Design review of a minibinder against Hirschia DsbA

This site on the DsbA oxidoreductase from Hirschia poses a problem of mixed chemistry. Prolines, alanines and larger nonpolar side chains lie among amides, hydroxyls and charges, so a binder has to cover greasy surface without stranding polar groups away from water. All structures and binding effects described here come from computation, and none has been measured in a laboratory.

Target sequence: MRTKHLLSAIAIAALTVGCSQADSKPVAANDVKGSSVSYVAGDVILGNADAKVQIVEYASTACGHCRTFHKTILPNIKKDFIENGSVSLIYRDLPTPPAQLAAAGAALARCAGKDEYYKVLDDVFTSQGEIFDAARSAGGALPAYNEIGARHGMSEETVKACVTSTEVLNEISRTSDLAQAAGVTSTPTLFIDGVKVEAKDMSNEGIAALLNDALGIETTSESAPAEPEEAAEAAH

Starting binder, 69 residues: MIDLYLYLKYMYKNFVKKYGIDKFRKKYMALVLGIDDEDDELDEEDEEFLDFLKDNFDDDDFNYFFFRR

In silico complex, binder last:
């Protein structure tokens, strides 16, 4: 099986830099509330960086419930809250089994660059069944990732380099460590302005209610009428 | 499967001590995705370990070792 031992014997002393055991920087220590500059290396903001309310999602591209969230709940969050600039979202990887597919899907999105990140991530979730079917076939999962990559302008060579990139895999590991340090034990888990969303509220209605509350918006239109200020002052 | 788990944990730790976690992750991803990795810096025994791991770990065991710091 092995055809070669070490041929490049020597440049050890010149390359004392690049210890791969270097610690990831502590980014989750920063409150995600109210600041785009507090996010982790590799975070990509969906929506307006100045949004008043921020969602942090911990999820896995190999997680079926995460696919359900991305296909049935996130579109309404985008339509009703993100597109108008009220809410932004940051997706962070917490890989679940099978870990190699979680890592490959996460890597593919990260390599697409920030403008394509959420488009590729959505395509990975949409294609999850095809990826799993390919993984059980003789050809393996790589052809499924190549098809996704091709739809987003990535060559097969770029996809191969991406899913084996140590920089990208380290980014994924850092957000996984961050999720574990925050006590996240399941996917998907959402935090709205640093407050964990409970499982009972993980629905279109539950999340919309929590977002409206965080924005200070009443859903029943019982907000104070636009009365003249003079009338209000006369009441005193 | 205590003996197998302890053996794999020992071999994993030795691999990571020898090459680092970055090399482990890169090589394992290349192996499981069928990518020809032209970097042949591994000893024959260590490459055989990766093949053994691919064939013998379930996803839960592997997820623990792959993403654990």
């Amino acid at each position: 099986m092995r055809t070669k031992h070490l041929l490049s014997a020597i440049a050890i002393a010149a390359l004392t830099v690049g210890c791969s055991q270097a610690d990831s920087k502590p980014v989750a220590a920063n409150d995600v509330k109210g600041s785009s500059v507090s996010y982790v290396a590799g975070d990509v903001i969906l929506g307006n960086a100045d949004a008043k309310v921020q969602i942090v999602e911990y999820a896995s591209t190999a997680c079926g419930h995460c696919r359900t969230f991305h296909k049935t709940i996130l579109p309404n969050i985008k339509k009703d809250f993100i597109e108008n600039g009220s809410v932004s979202l940051i997706y962070r990887d917490l890989p679940t089994p099978p870990a190699q597919l979680a890592a490959a899907g996460a890597a593919l999105a990260r390599c697409a660059g920030k403008d394509e990140y959420y488009k590729v991530l959505d395509d990975v979730f949409t294609s999850q069944g095809e990826i799993f079917d390919a993984a059980r076939s003789a050809g393996g999962a790589l052809p499924a990732y190549n098809e996704i990559g091709a739809r987003h302008g990535m060559s097969e060579e770029t996809v191969k380099a991406c899913v084996t990139s140590t920089e990208v895999l380290n980014e994924i590991s850092r957000t996984s460590d961050l999720a574990q340090a925050a006590g996240v034990t399941s996917t998907p888990t959402l935090f709205i302005d640093g407050v964990k969303v409970e499982a009972k509220d993980m629905s279109n209605e539950g999340i919309a209610a929590l977002l409206n509350d965080a924005l200070g918006i009443e859903t029943t239109s019982e907000s104070a009428p636009a009365e003249p200020e003079e009338a209000a002052e006369a009441a005193h | 499967m205590i003996d197998l788990y302890l053996y794999l944990k020992y071999m994993y730790k030795n691999f990571v001590k020898k090459y680092g976690i970055d090399k482990f992750r890169k090589k394992y991803m290349a192996l499981v995705l069928g990518i020809d990795d032209e970097d042949d810096e591994l000893d024959e025994e260590d490459e055989e370990f990766l093949d053994f791991l691919k064939d013998n770990f379930d996803d839960d065991d592997f997820n623990y070792f792959f993403f654990r710091r």

At the start, binder helix 2 sets M29 and L33 against a patch that includes target A103, A104 and V163, while its D22 and R25 hydrogen-bond to target N170. Binder helix 4 covers the target's proline-rich stretch from P95 to A99. Each design is made from the best so far, called the parent.

1. The E45M, D46R variant is predicted to bind far less tightly than the parent. Neither acidic residue, both in binder helix 3, has a steady target contact, and the variant cannot be placed reliably on the target. The contacts do not explain the loss, though altered charge or folding might. The parent stays.

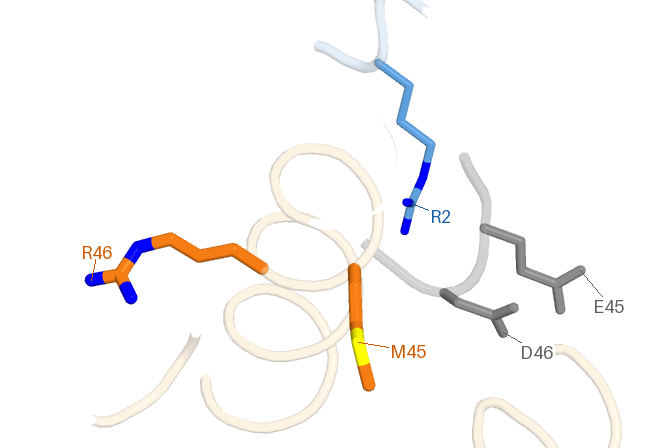
E45M and D46R overlaid on the parent's pose near target R2, with old side chains gray, new ones orange and the target blue. Each close-up shows one of several predicted models, with close polar atoms joined by dashes; only those that persist from model to model count as bonds in the text.

2. D58E leaves the design an equally good binder, or nearly so, in the prediction. This binder loop aspartate has no steady partner, whereas the longer glutamate forms a salt bridge with target R136. The pairing brings no clear benefit in this parent and is not kept.

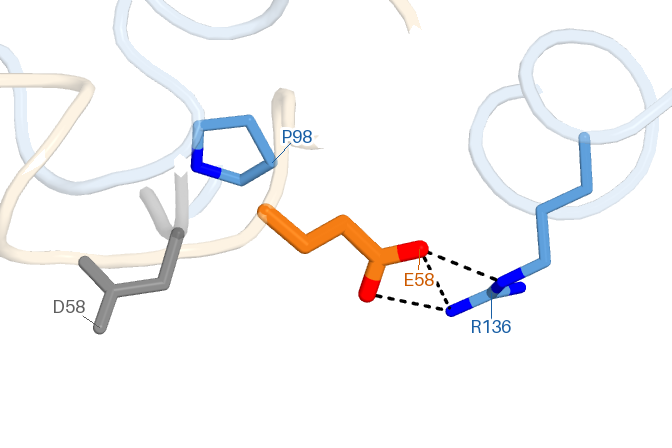
D58E with target P98 and R136, the parent overlaid on the new pose.

3. In the D40F variant, modelled recognition of the target is essentially intact. Neither side chain engages the target from this binder loop. Binder F57 gains contact with target P98 and Q100, but without net advantage, and the change is dropped.

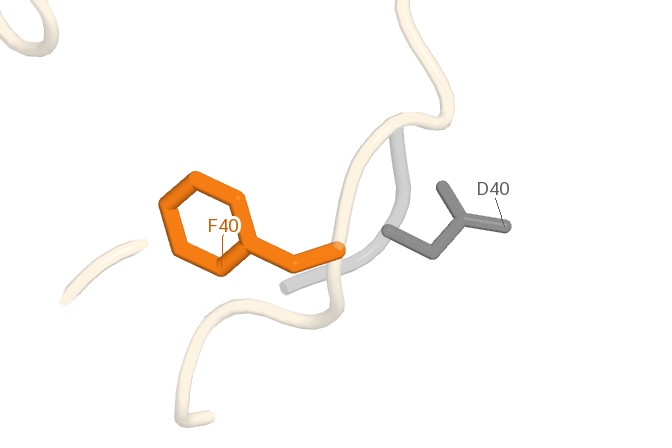
D40F, with no target residue close enough to draw.

4. With N63Q, predicted binding stays about where it is. In binder helix 4, asparagine rests against target P97 and A99. Glutamine keeps A99 and exchanges P97 for a hydrogen bond to the target's P95 backbone. The trade appears even, and asparagine stays.

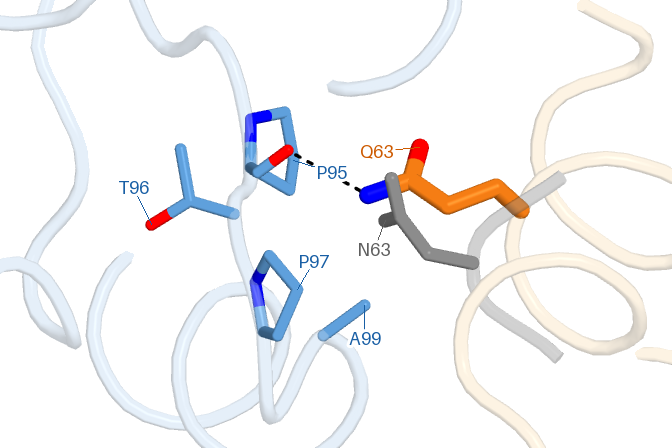
N63Q beside target P95, T96, P97 and A99.

5. Grafting E45R onto the parent leaves its computed grip about unchanged. Neither residue holds a target contact from helix 3, and the change is not kept. This tolerance of charge reversal suggests that the loss in design 1 involves D46R, the methionine or the combination, more than the removal of E45.

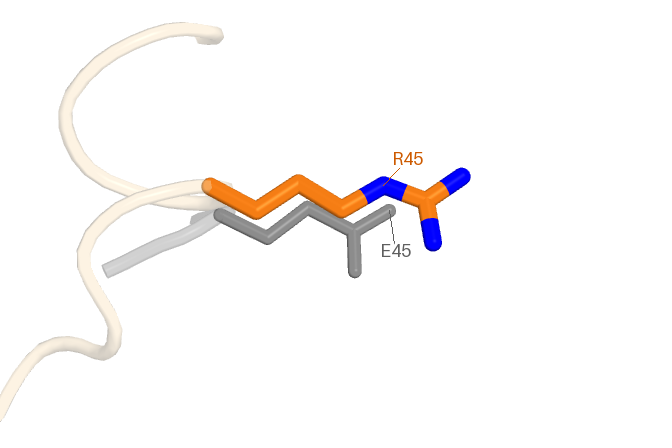
E45R, with no target residue within drawing distance.

6. For L33A, predicted affinity is greatly diminished versus the parent. The helix 2 leucine lies against target V163, and with alanine no dependable binding arrangement emerges. A lone methyl group probably leaves too much of this nonpolar patch unfilled. Leucine stays.

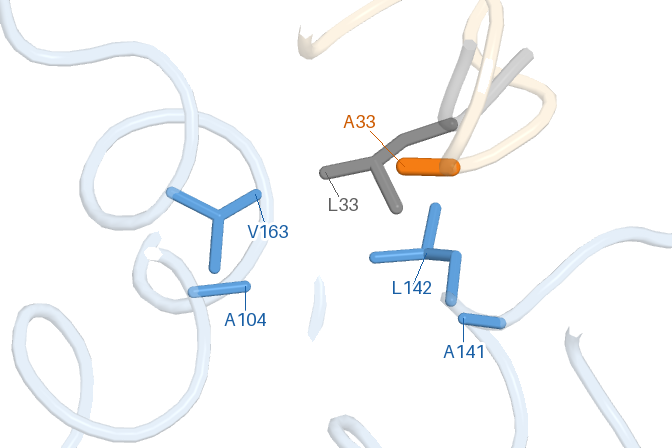
L33A among target A104, A141, L142 and V163.

7. The D43S, N63I variant is predicted to bind more tightly than the parent. Binder loop position 43 has no steady contact before or after. Isoleucine at 63 retains target P97 and A99 and adds P95 and T96, while the backbone of binder F67 gains a hydrogen bond to target S173. A branched hydrocarbon plausibly suits the proline rings better than an amide, although neither change is tested alone. Both are carried forward.

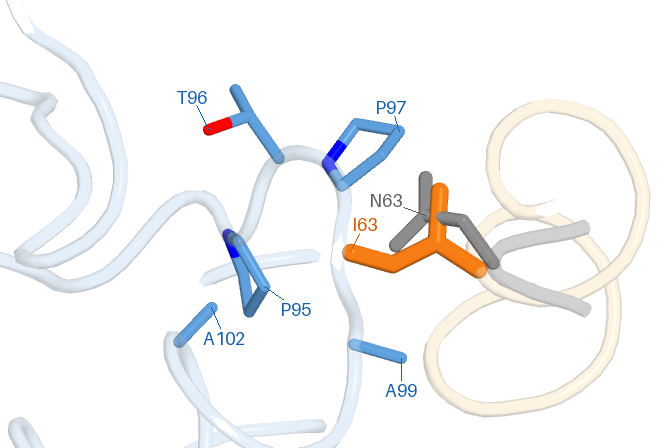
N63I with target P95, T96, P97, A99 and A102.

8. I63E leaves the design a weaker binder in the model. Glutamate keeps only target A99, giving up P95, T96 and P97, and binder F67 loses its backbone bond to target S173. A carboxylate is costly to bury against prolines, which supports a nonpolar preference here. Isoleucine stays.

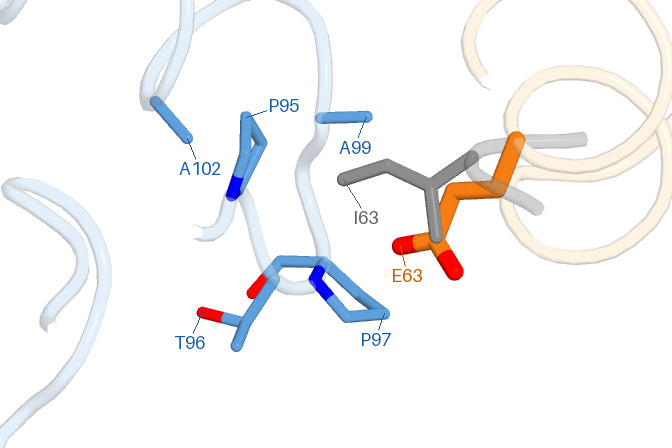
I63E with target P95, T96, P97, A99 and A102.

9. In the V32N, F67L variant, predicted recognition is poorer. Asparagine in helix 2 touches target Q100 as valine does. In helix 4, however, leucine holds none of the phenylalanine's contacts with target P95, A103, I172 and S173. Binder R25 also leaves target L169, and binder I63 leaves target P95. The missing ring seems the likelier cause, but V32N may contribute. Neither is kept.

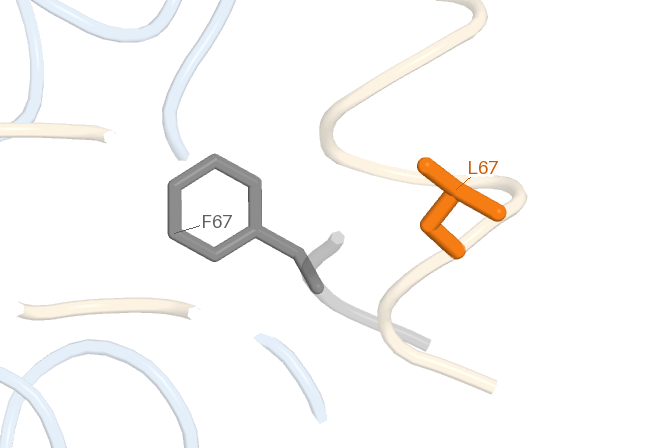
F67L, with the parent overlaid on the new pose and no target residue near enough to draw.

10. With L33P and R68V, computed binding goes down sharply. In the parent, binder L33 meets target V163, while loop residue R68 only grazes target S176, D177 and Q180. The variant's placement is too uncertain to assign contacts. Proline lacks an amide hydrogen and may distort helix 2, though its effect is not isolated. Both changes are dropped.

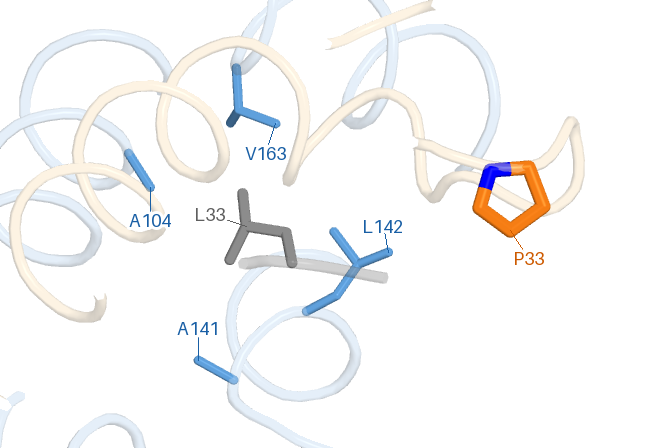
L33P overlaid on the parent's pose, with target A104, A141, L142 and V163.

11. Grafting K26I onto the parent greatly loosens its predicted grip. This helix 2 position shifts from target T166 to T164, and binder I35 loses target L142. A stiff, branched side chain may seat the helix less well than flexible lysine, but these small differences hardly explain so large a loss. Lysine stays.

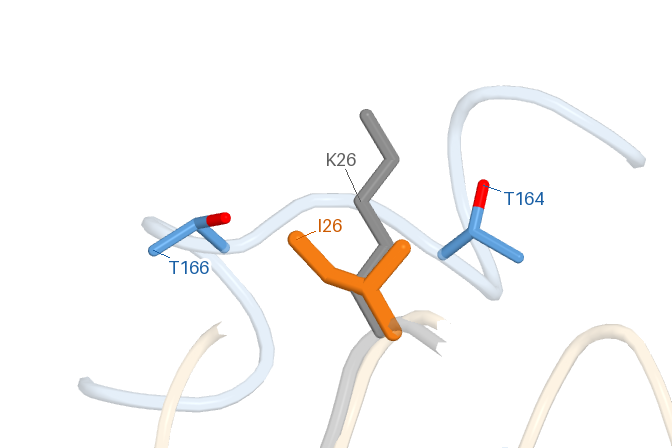
K26I beside target T164 and T166.

12. For Y28N, modelled affinity is improved over the parent. The helix 2 tyrosine has no steady partner, whereas asparagine lies against target Q100 and hydrogen-bonds to it. New bonds between backbones join binder V32 to target A141, and binder L33 to target A141 and L142. The smaller amide may let the helix settle closer, outweighing two lost contacts: binder R25 with target L169, and the backbone bond from binder F67 to target S173. Y28N is carried forward.

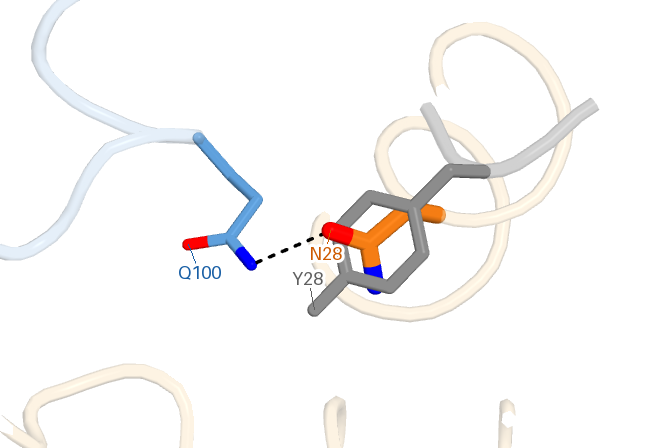
Y28N beside target Q100.

13. The F66L, F67L variant is expected to bind far less tightly than the parent. In helix 4, F66 covers target A99, Q100 and A103, while its replacement merely brushes Q100. Position 67 keeps target A99 but loses P95, I172 and S173. Binder M29, V32 and I63 also lose contacts, suggesting that the broad rings help seat both helices. Both phenylalanines stay.

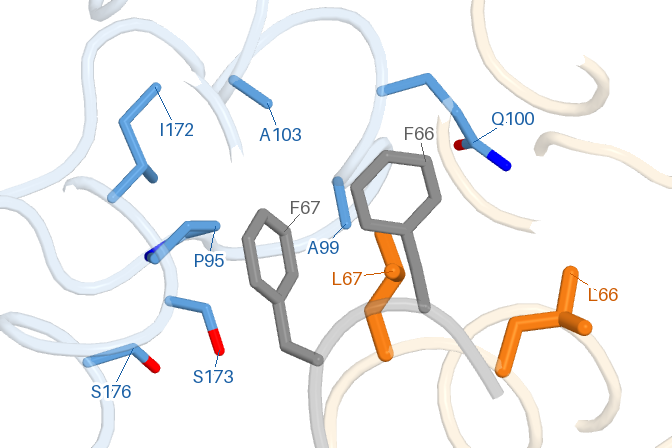
F66L and F67L with target P95, A99, Q100, A103, I172, S173 and S176.

14. D58E makes the current parent a stronger predicted binder. The loop aspartate here rests against target P98, and glutamate instead forms a salt bridge with target R136. The same bridge gives no clear gain in design 2, so the intervening changes may position the loop to profit from it. D58E is carried forward.

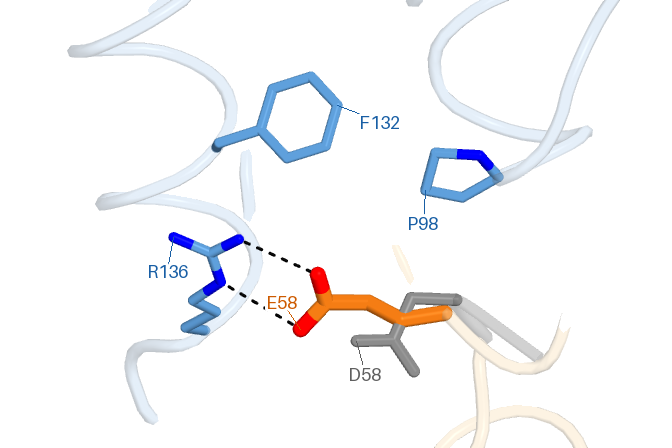
D58E with target P98, F132 and R136.

15. In the L33F, R69K variant, computed recognition is poorer. Binder position 69 has no steady contact either way. Phenylalanine at 33 reaches target Q100 and L101, but gives up V163 and the backbone bonds to A141 and L142. Binder V32 loses its backbone bond too, and binder K26 and F57 leave target T164 and A135, respectively. The ring may wedge the backbones apart, though R69K cannot be excluded as a cause. Neither is kept.

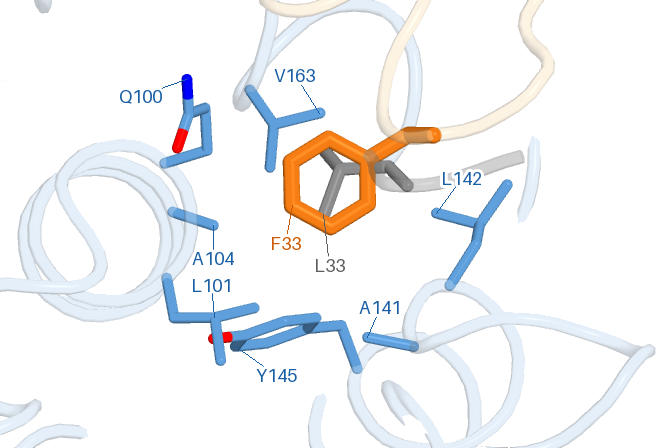
L33F among target Q100, L101, A104, A141, L142, Y145 and V163.

16. With F66L, predicted binding goes down. Leucine in helix 4 retains target A99 and Q100 but misses A103, and binder V32 loses its backbone bond to target A141. The ring's reach therefore appears to matter on its own. Phenylalanine stays.

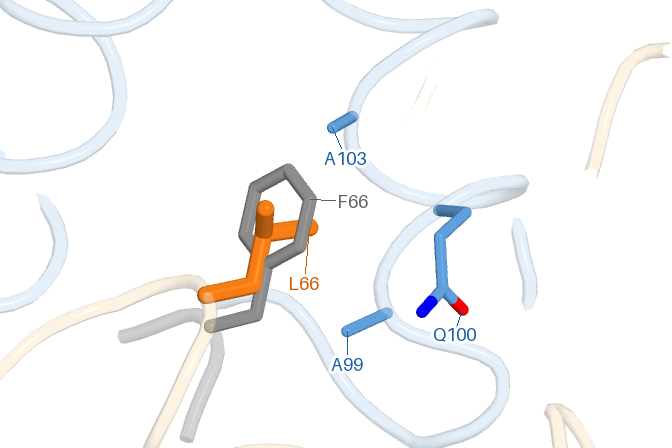
F66L beside target A99, Q100 and A103.

Design 14 is the best overall. It carries Y28N, D43S, D58E and N63I, has a confidently modelled interface, and is predicted to bind far better than the start.

Final sequence: MIDLYLYLKYMYKNFVKKYGIDKFRKKNMALVLGIDDEDDELSEEDEEFLDFLKDNFEDDDFIYFFFRR

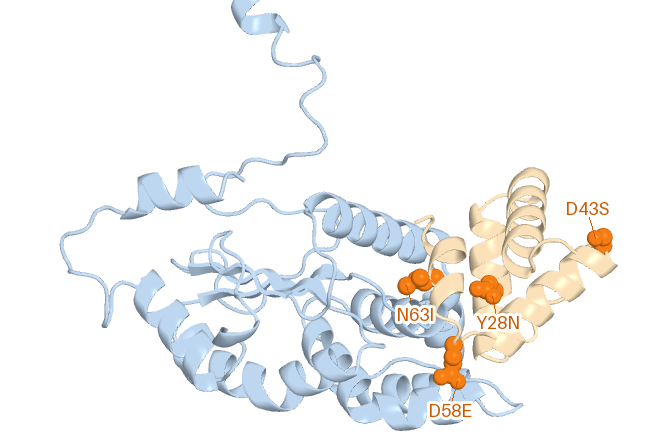
The final complex, with the target pale blue, the binder pale orange and side chains that differ from the start as orange spheres.

Against this target, the predictions favor a closely fitted nonpolar core on two binder helices. Helix 2 supplies M29 and a leucine at 33, which meets target A104, A141, Y145 and V163 while allowing the backbones to hydrogen-bond. Helix 4 does best with isoleucine at 63 against the target's prolines and aromatic rings at 66 and 67. Around that core, the predictions favor a small amide at 28 for target Q100, lysine over isoleucine at 26 and, with the other changes present, glutamate at 58 for target R136. Binder D22 and R25 provide further hydrogen bonds but are untested, and the single changes at 40 and 45 gain nothing. The models argue against alanine at 33, an acid at 63 and leucine at 66. On evidence from paired changes only, they also disfavor proline or phenylalanine at 33, leucine at 67, and E45M together with D46R.